# Side-chain replacements in an antibody Fv against Runella zeae TonB

The surface that this antibody Fv covered on the energy transducer TonB from Runella zeae was built largely from helices and loops. It mixed aromatic and aliphatic side chains with charged groups and exposed backbone.

Target: MNSSFSKLFFLGLFVAYFGTIMRCLSQTEMVFLRVETPPQFVGGQDSLTVYLKNNLRYPTQAYQAKITGKVMVRFVVGSNGEISKSEIISGIGYGCDEEALRVVTLFPKWVPGRQSGKNVAVQQILPIEFALD

Starting Fv: VH: QVQLQQSRAELARPGASVKMSCKASGYTFEYVNIQWVKQRPGQALEWIGYISPYFGSTKNNQKFKDKATLTADKSSSTAYMQLSSLTSDDSAVYYCARYYREYEYWGQGTTLTVSS VL: DIVLTQSPAILSVTPGDSVSLSCRASQSIRSYVHWYQQRSHESPRLLITYASSRASGIPSRFSGNGSGTDFTLNINSVETEDFGMYFCQQEKSLPYTFGGGTKLEIK

The predicted pose of the binder on its target:
């Protein structure tokens, strides 16, 4: 009598507790470094190149000092294609690092990476080139 | 020459909807993000959001999520903003803007007056 | 949302004076701040990007400095065409936000 009732009561508490833990875990995605199918900008590399050419501004400070080079930006393409966690890992200064982050923050959704038939979050490293031509 | 030409001033009643335009020239429209900004008389600017015309995708200020709908027509090189359920708080000048290289380009603004 | 507080609200000066306009952020925005000028009945005009980088075509009498939460726009030897409104904007976090503005007016 007591043990059967107690077992049902503890089972209900366990299910509720587990459900709460699952909500907490779902606030952070597992982020893959390598996957079977990498994430892609919609329209592929050619579209990304045209997008950056049209939406990347050259900081006047960098332009006047003739600063060129690649800013290396790390970010996550989520399982829903949203961009997050962007940061500079290698910069060239003169406002270029800030501009590269701005552009990445404004990216439209990417095509997410896939692993074992599922969309997954994947870390990307993208070179953002500043060139004077 | 890059230009953003906005539609004429609008007069509307409370509860109505209006759709204003921002026609782009002098560049490839579909790959360039267009931003929208609100300015009430004598007040600060407010960022509404942007549209990426190639993708039809937007990033919106949550404040304007149910107020402003951003669209684009690539064939006419025109971005649109529809404002719905108008109130007197929507009376403002609305600007479209974009960056290209070291320059920032602004439309001339569209004035909306919402009167009872 | 990140709040930008500009001071003073109104700054009355004589042409030739040098002035400083303040913009303070409610949290660190590093150097992701821009300054705009808006003359009466005109669209905003970009002056400074990323706290200190003068935009193309902007006279050298305009300069900016600061990082973190406190930013300053400096105008050395104000000219008659400089009167109008000045706004700061942050691009650190969405939604982007603007300060309330400083009116620069003739004394």
């Amino acid at each position: 009598m007591n043990s059967s009732f107690s077992k049902l009561f503890f089972l209900g508490l366990f299910v509720a507790y587990f459900g709460t833990i699952m909500r907490c875990l779902s606030q952070t995605e597992m982020v893959f470094l390598r996957v079977e199918t990498p994430p892609q900008f919609v329209g592929g590399q050619d579209s990304l190149t045209v997008y950056l050419k049209n939406n990347l501004r050259y900081p006047t400070q960098a332009y006047q000092a003739k600063i060129t080079g690649k800013v290396m930006v790390r970010f996550v393409v989520g399982s829903n294609g949203e961009i997050s966690k962007s940061e500079i890992i290698s910069g060239i200064g003169y406002g270029c690092d800030e501009e590269a982050l701005r552009v990445v923050t404004l990216f439209p959704k990417w095509v997410p990476g896939r692993q074992s038939g599922k969309n997954v979050a994947v870390q990307q490293i993208l070179p953002i080139e500043f060139a004077l031509d | 020459q890059v230009q953003l030409q906005q539609s004429r001033a609008e007069l509307a009643r409370p509860g109505a909807s209006v759709k204003m335009s921002c026609k782009a020239s002098g560049y490839t429209f579909e790959y360039v993000n267009i931003q929208w900004v609100k300015q009430r008389p004598g007040q600060a600017l407010e960022w509404i959001g942007y549209i990426s015309p190639y993708f039809g995708s937007t990033k919106n200020n949550q404040k304007f999520k149910d107020k402003a709908t951003l669209t684009a027509d690539k064939s006419s090189s025109t971005a649109y903003m529809q404002l719905s359920s108008l109130t007197s708080d929507d009376s403002a000048v609305y600007y479209c803007a974009r960056y290209y290289r070291e320059y920032e380009y602004w439309g001339q603004g569209t004035t909306l007056t919402v009167s009872s | 949302d990140i709040v930008l507080t500009q001071s003073p609200a109104i700054l009355s000066v004589t042409p030739g004076d040098s002035v400083s306009l303040s913009c303070r952020a409610s949290q660190s925005i590093r150097s992701y701040v821009h300054w705009y000028q808006q003359r009466s009945h005109e669209s905003p005009r970009l002056l400074i990007t990323y706290a200190s980088s003068r935009a193309s075509g902007i006279p050298s009498r305009f300069s900016g400095n600061g990082s973190g939460t406190d930013f300053t726009l400096n105008i050395n030897s104000v000219e008659t065409e400089d009167f109008g409104m000045y706004f700061c904007q942050q691009e650190k976090s969405l939604p982007y936000t603007f300060g309330g503005g400083t009116k620069l007016e003739i004394k």

All structures and binding outcomes here came from prediction, and none was checked by experiment. Numbering runs sequentially along each chain. Binder residues carry HC (heavy chain) or LC (light chain), and unmarked residues belong to TonB. Each variant was compared with the template, the best design up to that point.

## HC S57E and LC L94I

HC S57E with LC L94I was disfavored by the calculation. HC Ser57 in CDR-H2 had only grazed Pro108, as LC Leu94 in CDR-L3 had Leu106. The variant had no reliable pose, and such light contacts did little to explain the loss.

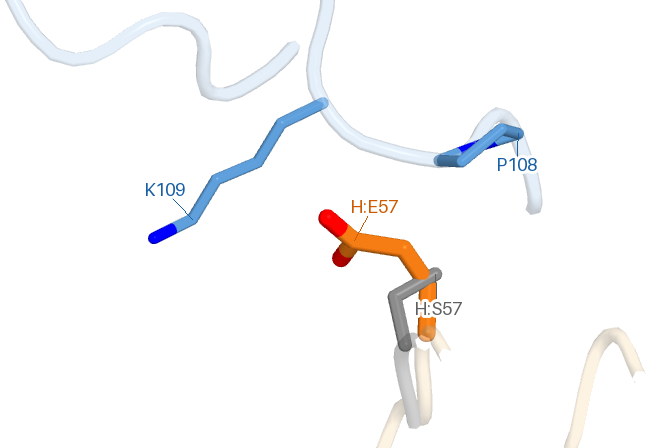
HC S57E near Pro108 and Lys109, with the old side chain gray, the new one orange and target residues blue. Here and below, any dashes link polar atoms that lie close in one sampled model; the description keeps to bonds found in a majority of the models.

## HC V32S/Y99P/R101G

HC V32S/Y99P/R101G came out far behind in the prediction. HC Val32 in CDR-H1 had rested on Asn54, while in CDR-H3, HC Tyr99 lay against Arg57 and HC Arg101 shared a backbone hydrogen bond with Tyr58. No dependable pose emerged, perhaps because proline removed the ring and constrained the loop.

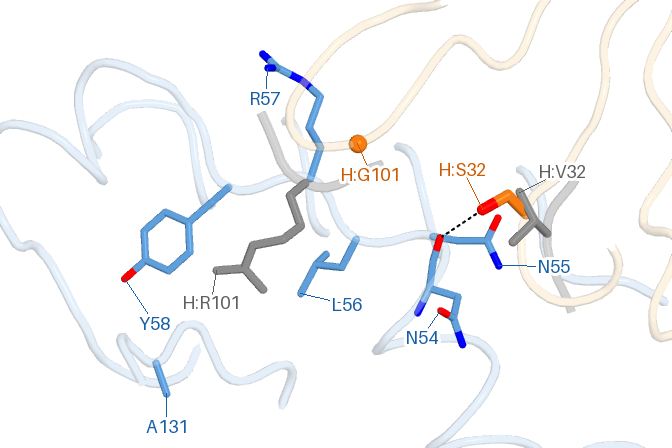
HC R101G and V32S, with Asn54, Asn55, Arg57 and Tyr58.

## HC F55Y/Y100E and LC Y32E

With HC F55Y/Y100E and LC Y32E, the modelled interaction got much weaker. HC Phe55 had nestled among Phe41, Val42, Tyr51 and Pro108, HC Tyr100 had brushed Lys53 and Asn54, and LC Tyr32 in CDR-L1 had leaned on Glu98. The pose became uncertain, possibly from placing an acid beside Glu98.

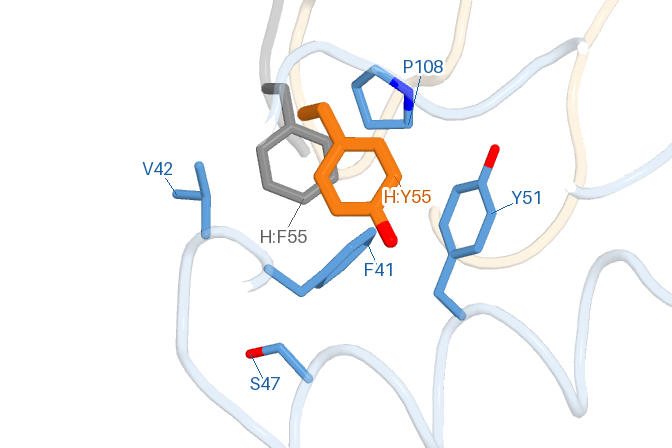
HC F55Y laid onto the template's pose, near Phe41, Val42, Tyr51 and Pro108.

## HC Y31H and LC H34E

The calculation strongly disfavored HC Y31H with LC H34E. HC Tyr31 had covered Val50 and Asn54, and LC His34 had hydrogen-bonded to Arg57. Glutamate might seem a natural partner for that arginine, but the variant could not be placed reliably, and neither replacement could be singled out.

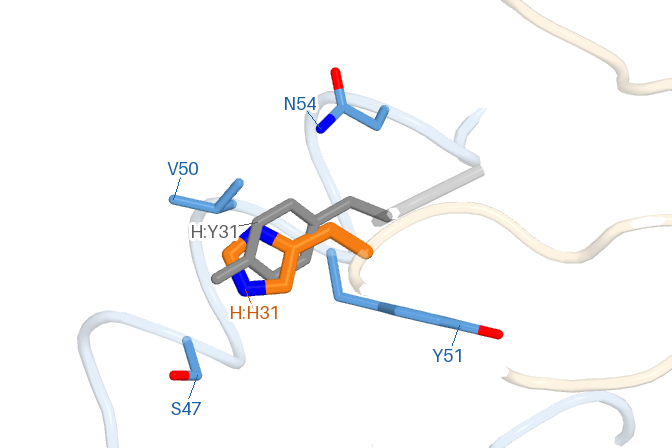
HC Y31H beside Ser47, Val50, Tyr51 and Asn54.

## HC Y99R and LC S31Q/Y32F

HC Y99R with LC S31Q/Y32F fell behind in the prediction, without a trustworthy pose. LC Ser31 had lacked a steady partner, and phenylalanine retained the ring that had met Glu98. Replacing HC Tyr99 with a positive charge near Arg57 was a plausible liability.

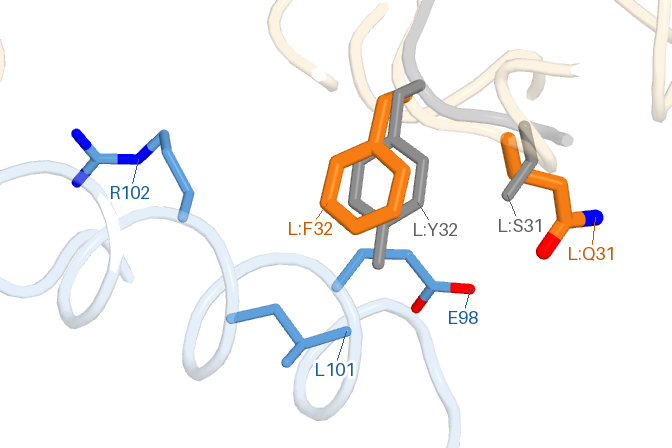
LC Y32F and S31Q near Glu98, Leu101 and Arg102.

## HC V32S and LC K92R

HC V32S with LC K92R was favored by the calculation and became the template. HC Ser32 exchanged valine's packing on Asn54 for a hydrogen bond to that residue's backbone, a job suited to a small hydroxyl. LC position 92 had no steady contact before or after, so serine offered the more visible explanation, though it was not tested alone.

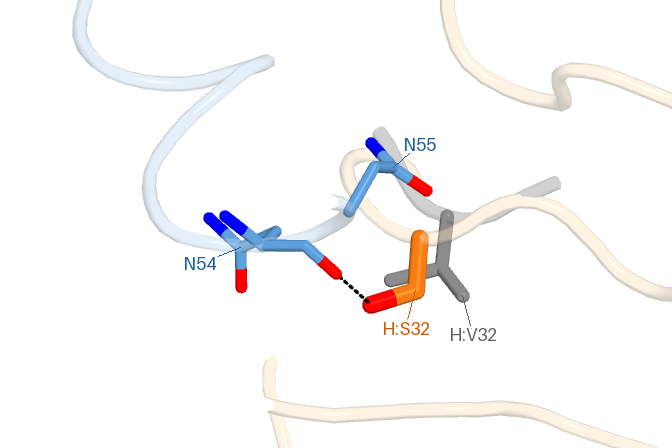
HC V32S beside Asn54 and Asn55.

## HC N33Q and LC S53N/S56R

The modelled interaction weakened sharply with HC N33Q and LC S53N/S56R. HC Asn33 had hydrogen-bonded to Tyr51 and, through its backbone, to Asn55. In CDR-L2, LC Ser53 had bonded to the Gln61 backbone and LC Ser56 had skimmed Thr60. All three side chains grew, so crowding was possible, but no firm pose remained to show it.

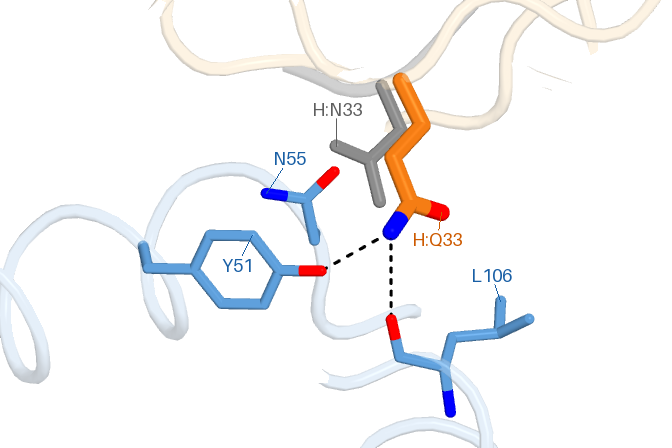
HC N33Q with Tyr51, Asn55 and Leu106.

## HC R101G and LC Y96F

HC R101G with LC Y96F came out behind in the prediction. Glycine kept the backbone bond to Tyr58 but lost arginine's packing there and its hydrogen bond to the Ala131 backbone. LC Phe96 still lay on Leu106, although LC Leu94 slipped off it. These losses may have mattered on this template.

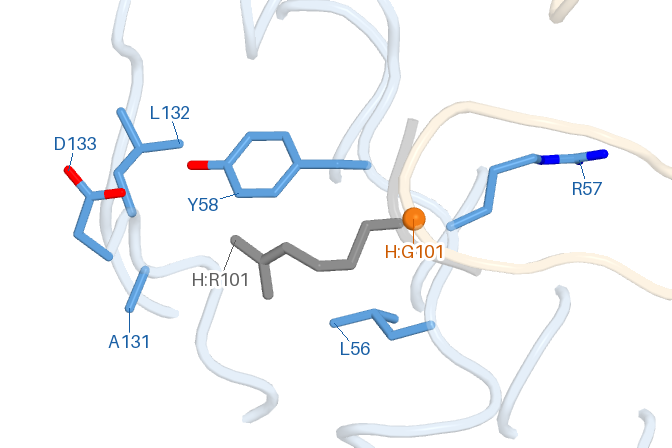
HC R101G near Arg57, Tyr58 and Ala131.

## HC S52T/Y99K

HC S52T/Y99K was heavily disfavored by the calculation and gave no settled pose. Threonine added a methyl group where HC Ser52 had just reached Tyr51. Lysine, like proline and arginine earlier, removed the HC Tyr99 ring from Arg57, suggesting that this packing was valuable.

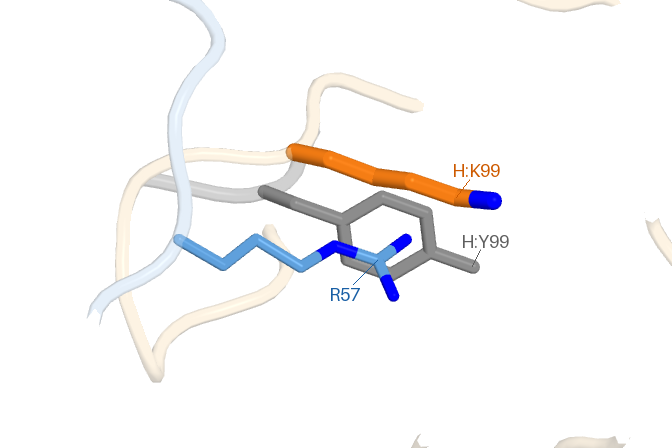
HC Y99K beside Arg57.

## HC R101L and LC Y32S/S53Q

HC R101L with LC Y32S/S53Q strengthened the modelled interaction, and all three were carried forward. LC Gln53 hydrogen-bonded to the backbones of Thr60, Gln61 and Tyr94, where serine had reached only Gln61. LC Ser32 scarcely met Glu98, but LC Arg30 now formed a salt bridge with it and LC Ser31 packed against it, perhaps using the vacated space.

HC Lys59 also gained a bond to the Phe107 backbone. The gains apparently outweighed several lost contacts, including those of HC Arg101, whose leucine successor had no steady partner.

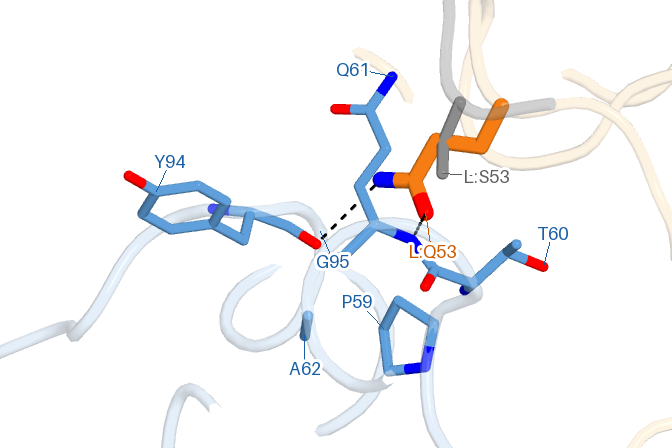
LC S53Q with Thr60, Gln61, Tyr94 and Gly95.

## HC N33Q and LC R30Y/R92N

HC N33Q with LC R30Y/R92N finished far behind in the prediction, with an unresolved pose. It again lengthened HC Asn33 beside Tyr51 and removed the LC Arg30 charge facing Glu98. LC Arg92 had only skirted Ser86, Leu101 and Thr105, making the other two replacements likelier causes.

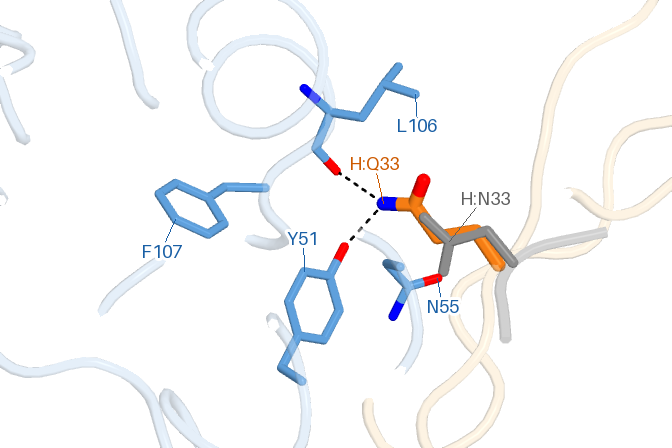
HC N33Q near Tyr51, Asn55, Leu106 and Phe107.

## HC Y54Q and LC R30Y/Q53T

The modelled interaction got weaker with HC Y54Q and LC R30Y/Q53T. LC Tyr30 found no lasting contact in place of the Glu98 salt bridge. LC Thr53 still touched Thr60 and bonded to Gln61, but seemed too short for glutamine's backbone network. HC position 54 stayed marginal, near Ser47.

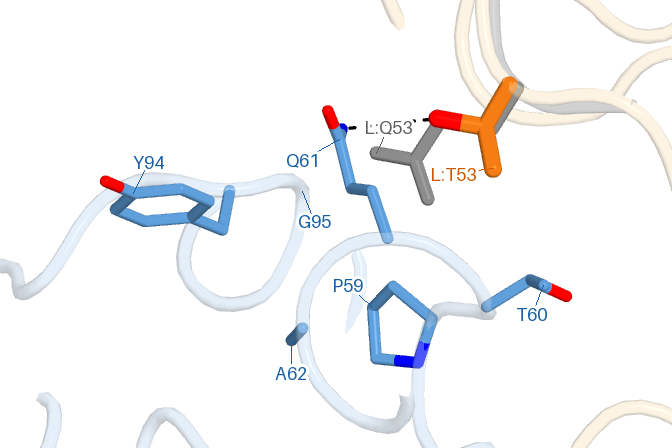
LC Q53T with Thr60, Gln61 and Tyr94.

## HC Y31W and LC Y96F

HC Y31W with LC Y96F came out ahead in the prediction and became the template. The broader ring of HC Trp31 added Ser47 and Tyr51 to the packing on Val50 and Asn54, keeping the backbone bond to Asn55. LC Phe96 touched Thr105 as well as Leu106. Wider nonpolar coverage probably helped, and LC Y96F, earlier part of a losing pair, was at least tolerated here.

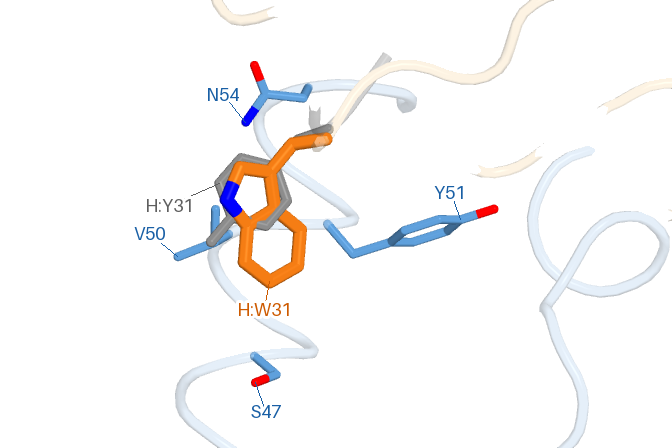
HC Y31W against Ser47, Val50, Tyr51 and Asn54.

## HC N33G/F55Y/L101G

The calculation favored HC N33G/F55Y/L101G, and all three replacements were kept. HC Tyr55 preserved the packing on Phe41, Val42 and Pro108 while its hydroxyl bonded to the Val42 backbone, a plausible gain. HC Gly33 gave up Tyr51 but retained the backbone bond to Asn55.

HC Gly101 had no steady contact, though leucine had offered little. Nearby, HC Ser57 settled onto Pro108 and HC Tyr50 lost its bond to the Leu106 backbone. HC Tyr55 and HC Gly101 had both appeared in losing variants, so their companions or the template evidently mattered.

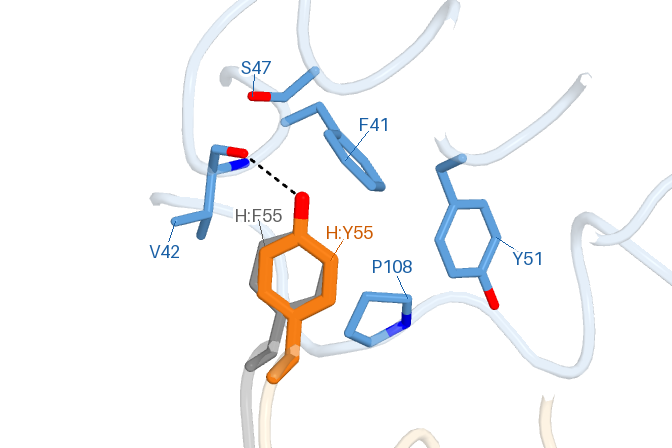
HC F55Y among Phe41, Val42, Tyr51 and Pro108.

## HC Y100G and LC Q53S

HC Y100G with LC Q53S made the modelled interaction much weaker. LC Ser53 lost the backbone bonds to Thr60, Gln61 and Tyr94, and HC Trp31 came off Tyr51. HC Tyr100 had held no steady contact and glycine merely brushed Arg57, but removing the ring might also have loosened CDR-H3.

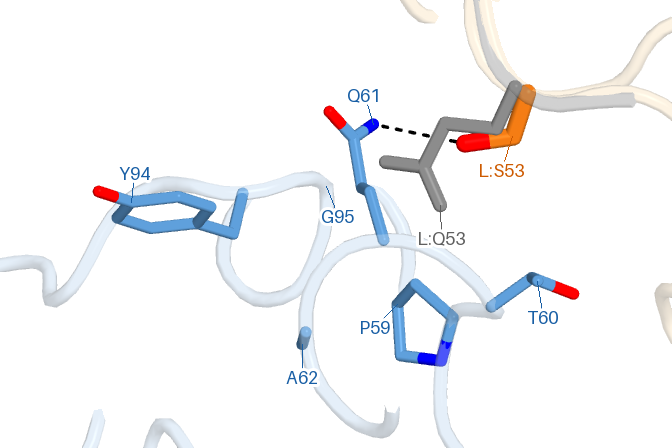
LC Q53S near Thr60, Gln61 and Tyr94.

## HC Y50L and LC F96E

HC Y50L with LC F96E landed far behind in the prediction. HC Leu50 still packed on Leu106, as tyrosine had, but LC Glu96 lost Thr105 and hardly touched Leu106. A carboxylate probably suited this nonpolar spot poorly, and new packing by HC Trp31 and LC Leu94 did not compensate.

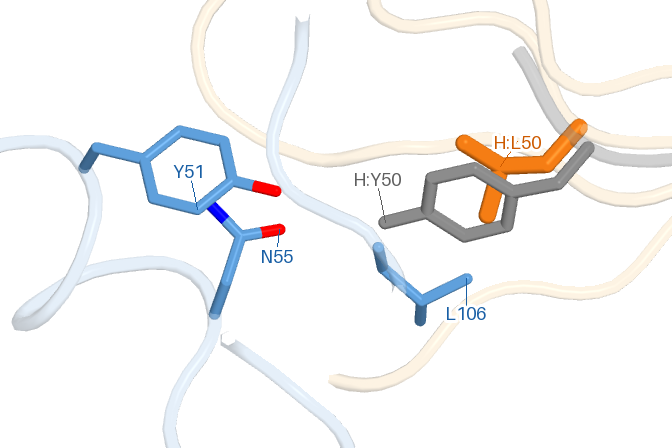
HC Y50L with Tyr51, Asn55 and Leu106.

## The final design

The best design carried HC Y31W/V32S/N33G/F55Y/R101G and LC Y32S/S53Q/K92R/Y96F. It came out far ahead of the start in the prediction, with a confidently modelled interface.

Final Fv: VH: QVQLQQSRAELARPGASVKMSCKASGYTFEWSGIQWVKQRPGQALEWIGYISPYYGSTKNNQKFKDKATLTADKSSSTAYMQLSSLTSDDSAVYYCARYYGEYEYWGQGTTLTVSS VL: DIVLTQSPAILSVTPGDSVSLSCRASQSIRSSVHWYQQRSHESPRLLITYASQRASGIPSRFSGNGSGTDFTLNINSVETEDFGMYFCQQERSLPFTFGGGTKLEIK

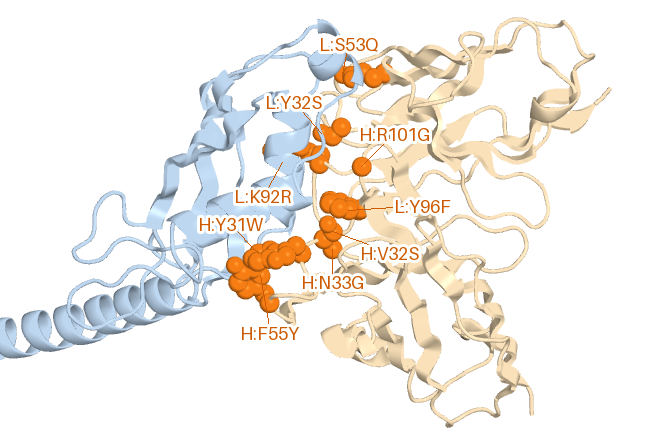
The final complex, with TonB pale blue, the Fv pale orange and side chains differing from the start as orange spheres.

## What this TonB surface wants

The predictions favored aromatic rings on the nonpolar patches: HC Trp31 over Val50 and Tyr51, HC Tyr55 against Phe41, Val42 and Pro108, and HC Tyr50 with LC Phe96 on Leu106. Exposed backbone suited polar groups of matching reach, short HC Ser32 at Asn54 and longer LC Gln53 at Thr60, Gln61 and Tyr94.

Charged sites were met by opposite charges and rings. Arg57 paired with HC Glu104 and LC Glu91 and packed against HC Tyr99. LC Arg30 bridged to Asp97 and Glu98, LC Tyr50 bonded to Glu99, and HC Lys59 paired with Glu82.

The calculation disfavored variants that replaced HC Tyr99 or LC Arg30, shortened LC Gln53, put glutamine at HC 33, or put glutamate at LC 32, 34 or 96. Because replacements always came in groups, each of these preferences remained an inference.